Researcher: The target is a thiopeptide-type bacteriocin biosynthesis domain-containing protein from Bacteroidota.

Target sequence: MSPTSYQLLHSAILDDKDTAMNKSRSSFFSQLFYSKPLTFAAMEPRSWLSYHLYPQETLDVFLIRGLRPFMEQYVWPKQGARAFFIRYHDEQGEHVRLRLNALSEEWMQAIPETVQEWFAQRSVIREVAYHASSDLFRTPDGLYWAEEHFHLSSRVVLERMYATYTYGDALFDALRLHVIAAYAAGWSREQGANYFGRLCDRWAPLFIVPTKTSNGTPEHWVEDLKTAFEDAFRPQQEEIRFAVVELWESLHKSRFDTQQPEWLRWLRGSELIFKQLGESLEPALPSLIHLTNNRLGVTNADEVYLAYILSKAL

Starting minibinder: FDFDDEDNKERIARKAKEEGMSVDDFVKHLKNPLDYSSKKYKKELSDKEIKEILNEDILIFLGF

Modelled complex:
């Protein structure tokens, strides 16, 4: 076997970190207060293994029966391991793009064979270099915490999905996740509503493709779209507003972490990540919202509708 | 956003096919929101700020 395909992918970063960690363990207490440079090394860009997985089943079935069990067995129990996915479509079809990283060099060396063995019966597997062309995150720190959010978001979405999970369930979960995210950002309800109203205004003329019969100026067909959104929302308006307010009020209570620990994971993880992003939060947040909607399978049109609903319900 | 860049052209073509549009019509669609946002937010944001926001949203929509 050629050593090049595995060793080149991971050797520069993981070997250095493993060596530094061994040294840190031998002088742990004396270095905690005086070894700030070691914490800066943890902010170096991560080298992700990247796979495009083309399943023989629907993406939802693949996520529930293929990907989630893989995450449960090989990623989530392993300290320092991270994984995220996105949904995509290209000329070869519908697929999942899976990205994997861990601090453990042993894990990084072993996981490619595990991926092949785990997914071979369910999908065509292609190893494809990950291009973090995310100028949207601007800095190494911004990219790092965005990637932490990708991991958190991927886990929470997979924890929510189950055999009878419908698209309607996904829409309601997206709504809940974004309400919690607004709270985690430290916003008032009014600040959250204003944010999502602006997001709706930004995305409507872009994410919604007009029909040929309504192909006028953006002002014309966007106003028609908002009227359609209001008509769709009105029958459910009071129920949705009640659910959103009840969720918002529950976030102040010490017992929010009821029987569904994934909601607490989302709240606490979002609070940490958003605090670490600081001034980078606002430019990053549209991407973080979009990618969470993508993981849930929410369409671009329904992302705009969710932003409209949130602007009216918060 | 550089509509003439080869990587951008490839993503545009893929998204246009997904939306059931010709590439020319889809490029026109991607440019329409600049006019909308300029008129709606001209009192709050500069033309440069609006263009930067739109370019970022195009990147999100195209899957960058």

Modeller: All structures and binding effects here are computed predictions, and experiments might show something different.

Researcher: What does F64H do, at the binder's C-terminus?

Modeller: It gives a large predicted loss. F64 only grazes target S133, yet with histidine there the binder has no reliable placement. That faint contact does not explain so large an effect.

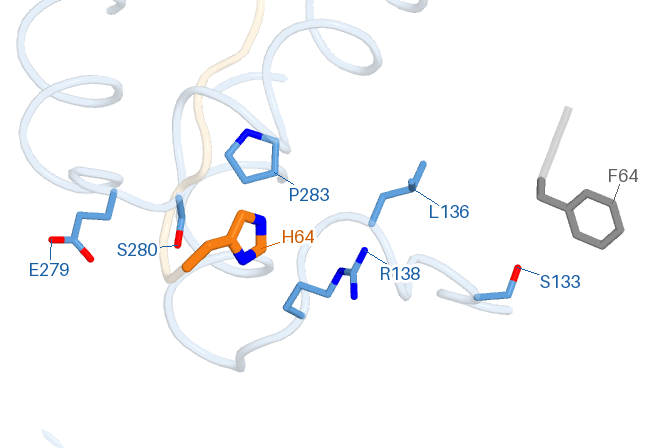
F64H overlaid on the earlier pose, with the old side chain gray, the new one orange, and target residues including S133, L136 and P283 blue. Throughout, dashed lines are the polar contacts of just the one model drawn; the description keeps to bonds found in a majority of the models.

Researcher: And Y41W, in the binder's second helix?

Modeller: The calculation strongly disfavors it. Y41 lies against target D201 and hydrogen-bonds to it, whereas the mutant's binding mode is uncertain. Tryptophan is bulkier and lacks the hydroxyl, so it may not reproduce that fit.

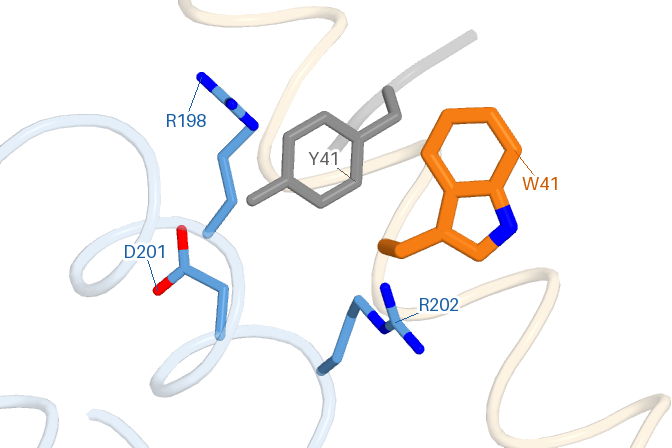
Y41W overlaid on the earlier pose, beside target R198, D201 and R202.

Researcher: What about K15A, in the first helix?

Modeller: The modelled interface deteriorates sharply. K15 hydrogen-bonds to target N300, which alanine's methyl group cannot do. Losing that bond may be why no dependable complex emerges.

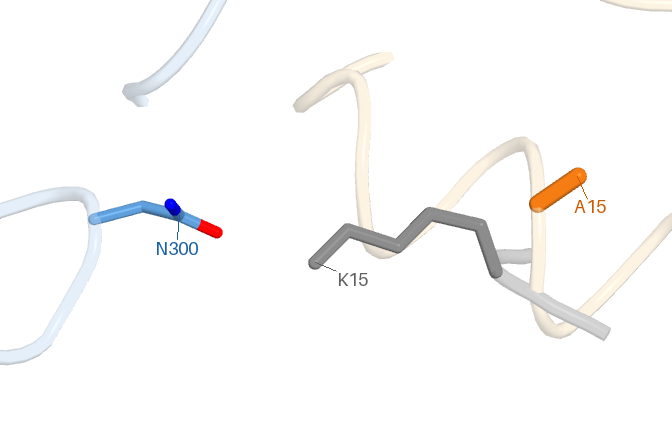
K15A overlaid on the earlier pose, near target N300.

Researcher: How does H29L fare, in the second helix?

Modeller: It is predicted to be highly deleterious. H29 nestles against target L206, V209 and W221 and hydrogen-bonds to the L206 backbone. Leucine offers hydrophobic bulk without a polar group for that bond, and the mutant cannot be placed with confidence.

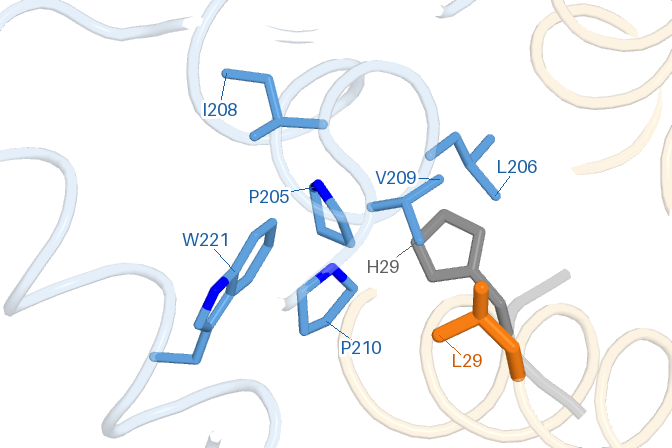
H29L with target residues including L206, V209 and W221.

Researcher: Back at the C-terminus, what about F64M?

Modeller: This swap is predicted to be neutral, so the starting design remains the current lead. Methionine makes no lasting target contact. Elsewhere, binder D57 gains packing against target R202, while binder R14 and Y36 lose theirs against target Y88 and V222, respectively. Since methionine is tolerated and histidine is not, hydrophobic character may matter more here than a ring.

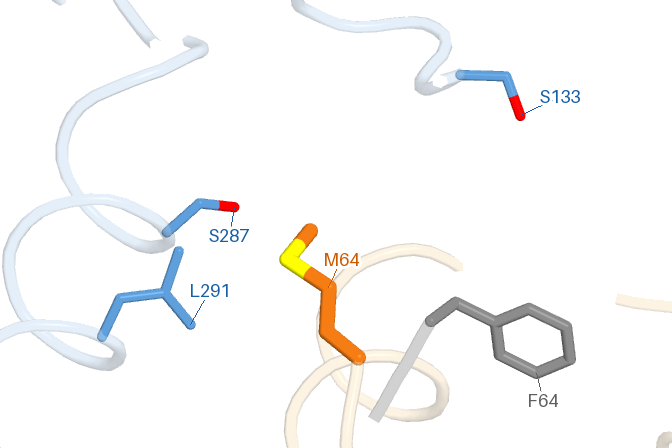
F64M with target S133, S287 and L291.

Researcher: What happens with E19D, in the first helix?

Modeller: It brings a predicted loss. Aspartate keeps the charge on a shorter side chain, and both residues rest against target V209, so the contacts leave the decline unexplained.

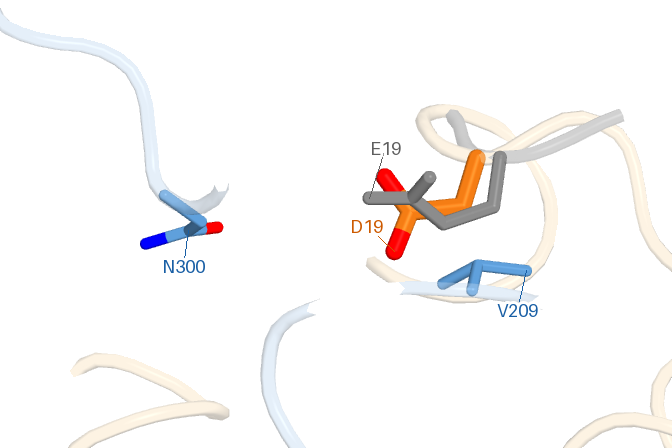
E19D beside target V209 and N300.

Researcher: And E56K, in the third helix?

Modeller: That is heavily disfavored by the calculation. E56 touches target L136 and forms a salt bridge with target R138. Lysine would bring a positive charge toward that arginine, and repulsion plausibly explains why the mutant has no convincing pose.

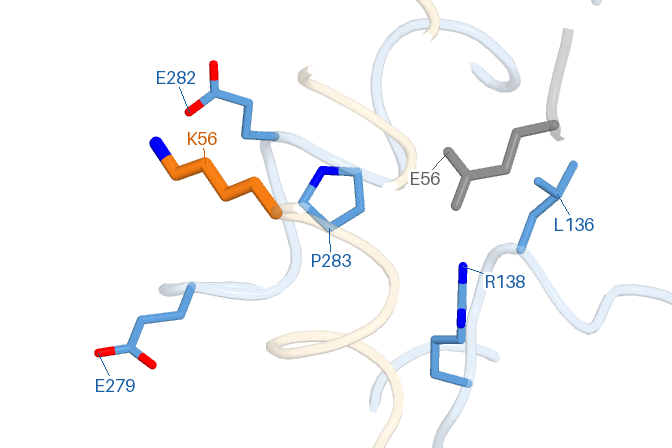
E56K overlaid on the earlier pose, with target residues including L136 and R138.

Researcher: What does H29M do?

Modeller: The predicted loss is large, and the binder's position becomes uncertain. Methionine is more flexible than leucine, but it cannot replace histidine's hydrogen bond to the target L206 backbone either. Together, the two mutants suggest that this site needs histidine's polar group, its flat shape, or both.

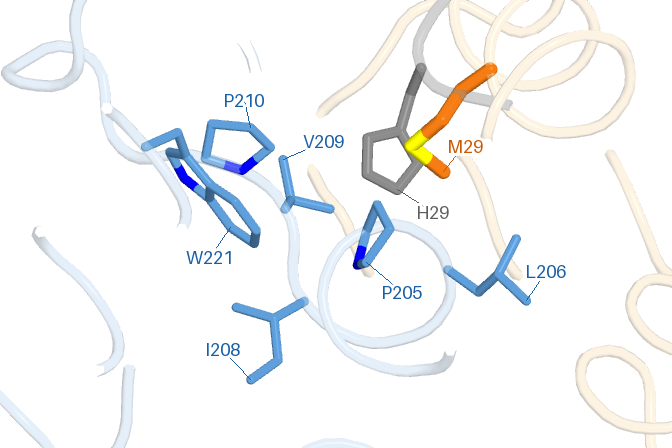
H29M with target residues including L206, V209 and W221.

Researcher: How about D57I, in the third helix?

Modeller: The modelled interface deteriorates severely. D57 forms a salt bridge with target R202 and both touches and hydrogen-bonds to target W203. Isoleucine can make neither polar interaction, which probably accounts for the lack of a trustworthy pose.

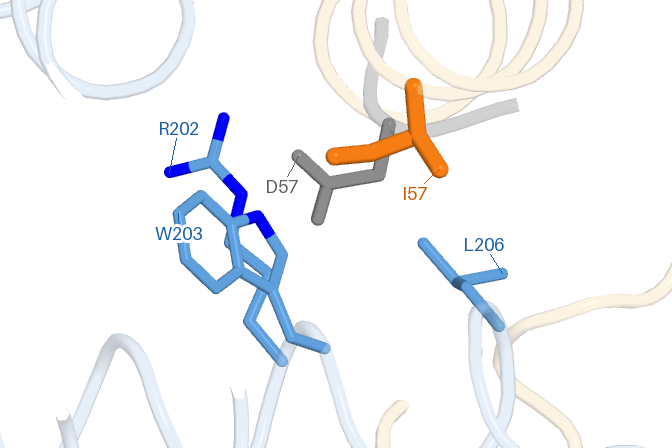
D57I beside target R202, W203 and L206.

Researcher: What comes of E18Y, in the first helix?

Modeller: The modelled interface improves, and this mutant becomes the current lead. E18 has no persistent target partner, whereas tyrosine lies against target H89. Its broad ring probably adds useful packing surface. Binder H29 also picks up target P210, although binder R14 now sits near the similarly charged target R97.

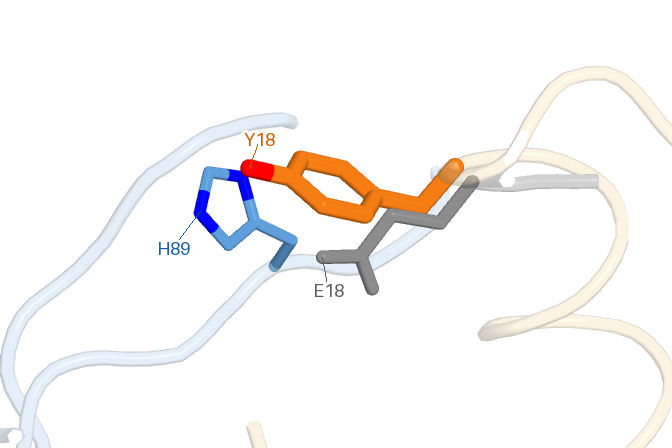
E18Y beside target H89.

Researcher: With Y18 in place, what does P33G do in the second helix?

Modeller: It is predicted to be beneficial and joins E18Y in the current lead. Proline presses against target P205 and L206, while glycine only brushes them and target P218. Binder L34 now meets target L206. Meanwhile, binder H29 and K40 lose packing against target P210 and D201, respectively, and binder K39 loses its salt bridge to target E219. Removing proline's rigid ring may let the helix settle differently, but the contacts alone do not explain the gain.

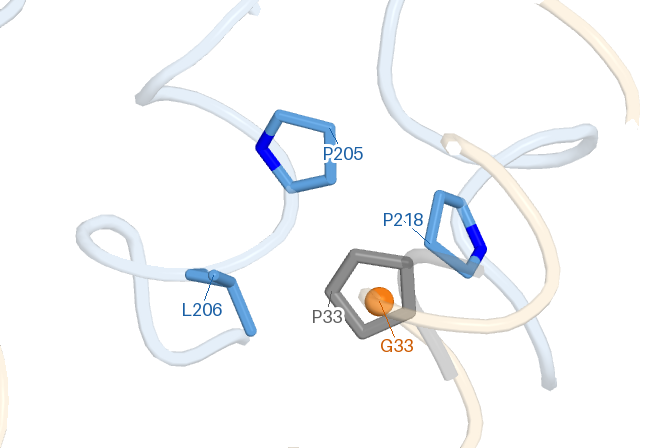
P33G with target P205, L206 and P218.

Researcher: How does Y41W fare on this background?

Modeller: It is again predicted to be strongly deleterious. In the current lead, Y41 only skims target R202. With tryptophan the pose shifts, and the new ring contacts target I208, L225, A228, F229, A301 and Y305 and hydrogen-bonds to target D302. Binder H29 loses its packing against target V209, as does binder I60 against target S287. Accommodating one large side chain seems to come at the expense of the overall fit.

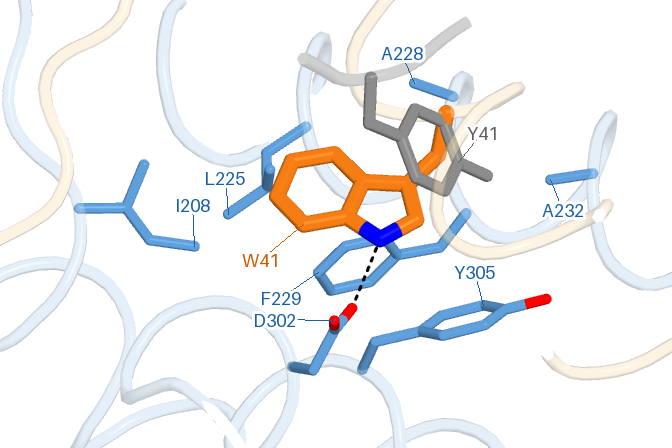
Y41W with the old binder overlaid on the new pose, among target residues including I208, F229, D302 and Y305.

Researcher: And F61Y, in the third helix?

Modeller: The calculation shows no clear preference, so F61 stays. Both rings sit against target L206, F207 and N300, and the added hydroxyl finds no new hydrogen bond. The shared aromatic ring appears to do the work.

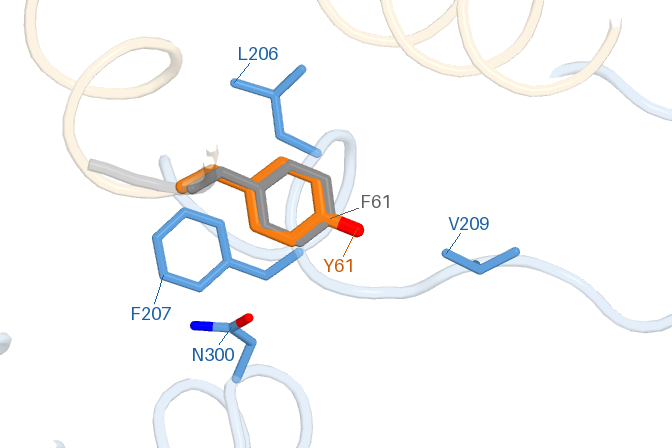
F61Y with target L206, F207, V209 and N300.

Researcher: What about K39R, in the second helix?

Modeller: It is predicted to be neutral and is not kept. Lysine hardly reaches target E219, while arginine forms a salt bridge with it. Such pairs can yield little when the charges must give up favorable interactions with water, which may apply here.

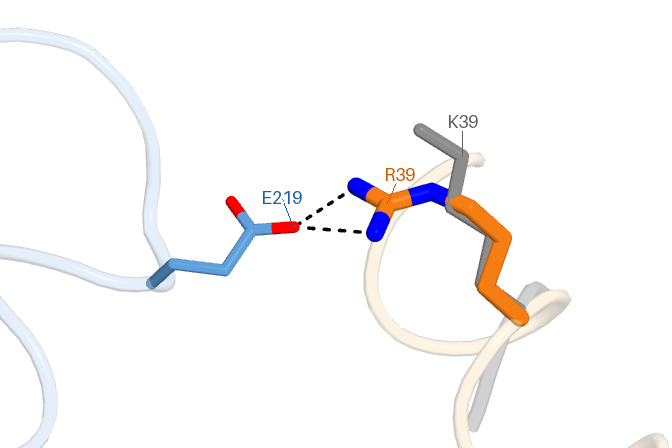
K39R beside target E219.

Researcher: Next door, what does K40I do?

Modeller: The modelled interface fares about the same, and K40 is retained. Isoleucine gives up the salt bridge to target D201 and has no stable target contact, but binder K39 regains its bridge to target E219. One pair may compensate for the other.

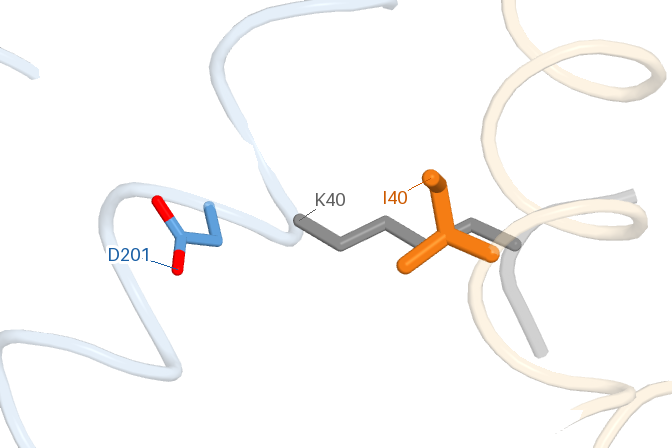
K40I near target D201.

Researcher: And L34I, in the same helix?

Modeller: That gives a predicted gain and is carried forward. Leucine rests against target L206, whereas isoleucine only grazes it, and binder I58 recovers the contact with L206 that it has in the starting design. Branching closer to the backbone may let the neighboring side chains fit better around this target leucine.

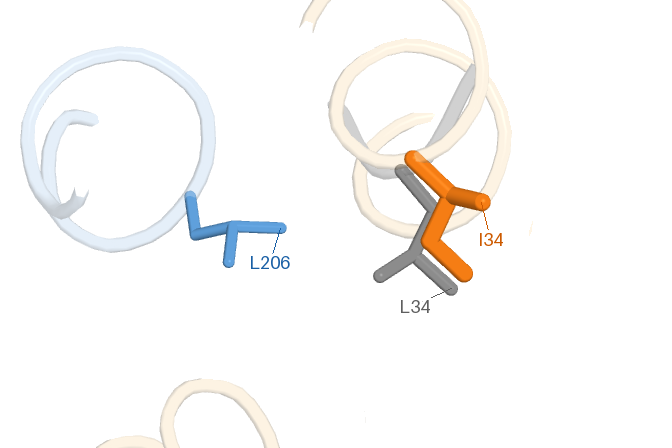
L34I beside target L206.

Researcher: Which design comes out best overall?

Modeller: The one combining E18Y, P33G and L34I. It shows a large predicted gain over the start, and its interface is modelled with confidence.

Final sequence: FDFDDEDNKERIARKAKYEGMSVDDFVKHLKNGIDYSSKKYKKELSDKEIKEILNEDILIFLGF

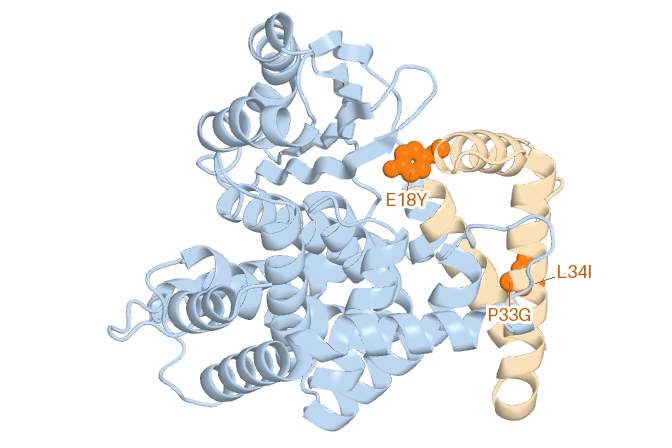
The whole final complex, with the target pale blue, the binder pale orange, and the changes E18Y, P33G and L34I as orange spheres.

Researcher: What does this target want from a binder?

Modeller: The predictions favor a hydrophobic center surrounded by specific polar contacts. Binder I58, I60 and F61 cover the patch around target L206 and F207, with tyrosine also acceptable at 61. Binder Y36 lies against target P205, P218 and V222, and binder R14 hydrogen-bonds to target Y88, though neither is tested by a swap.

Among the polar positions, the calculation prefers binder K15 for target N300, H29 for the target L206 backbone, and D57 for target R202 and W203. It also prefers glutamate to lysine at binder 56, which pairs with target R138 at the start and target R202 in the final design.

Elsewhere on the binder, the predictions favor tyrosine at 18 against target H89, and glycine at 33 followed by isoleucine at 34 near target L206. Binder positions 39 and 40 tolerate the swaps tried, and 64 accepts phenylalanine or methionine. The predictions argue against nonpolar replacements at 15, 29 and 57, charge reversal at 56, the shorter acid at 19, histidine at 64, and tryptophan at 41, even when that ring makes extensive contacts of its own.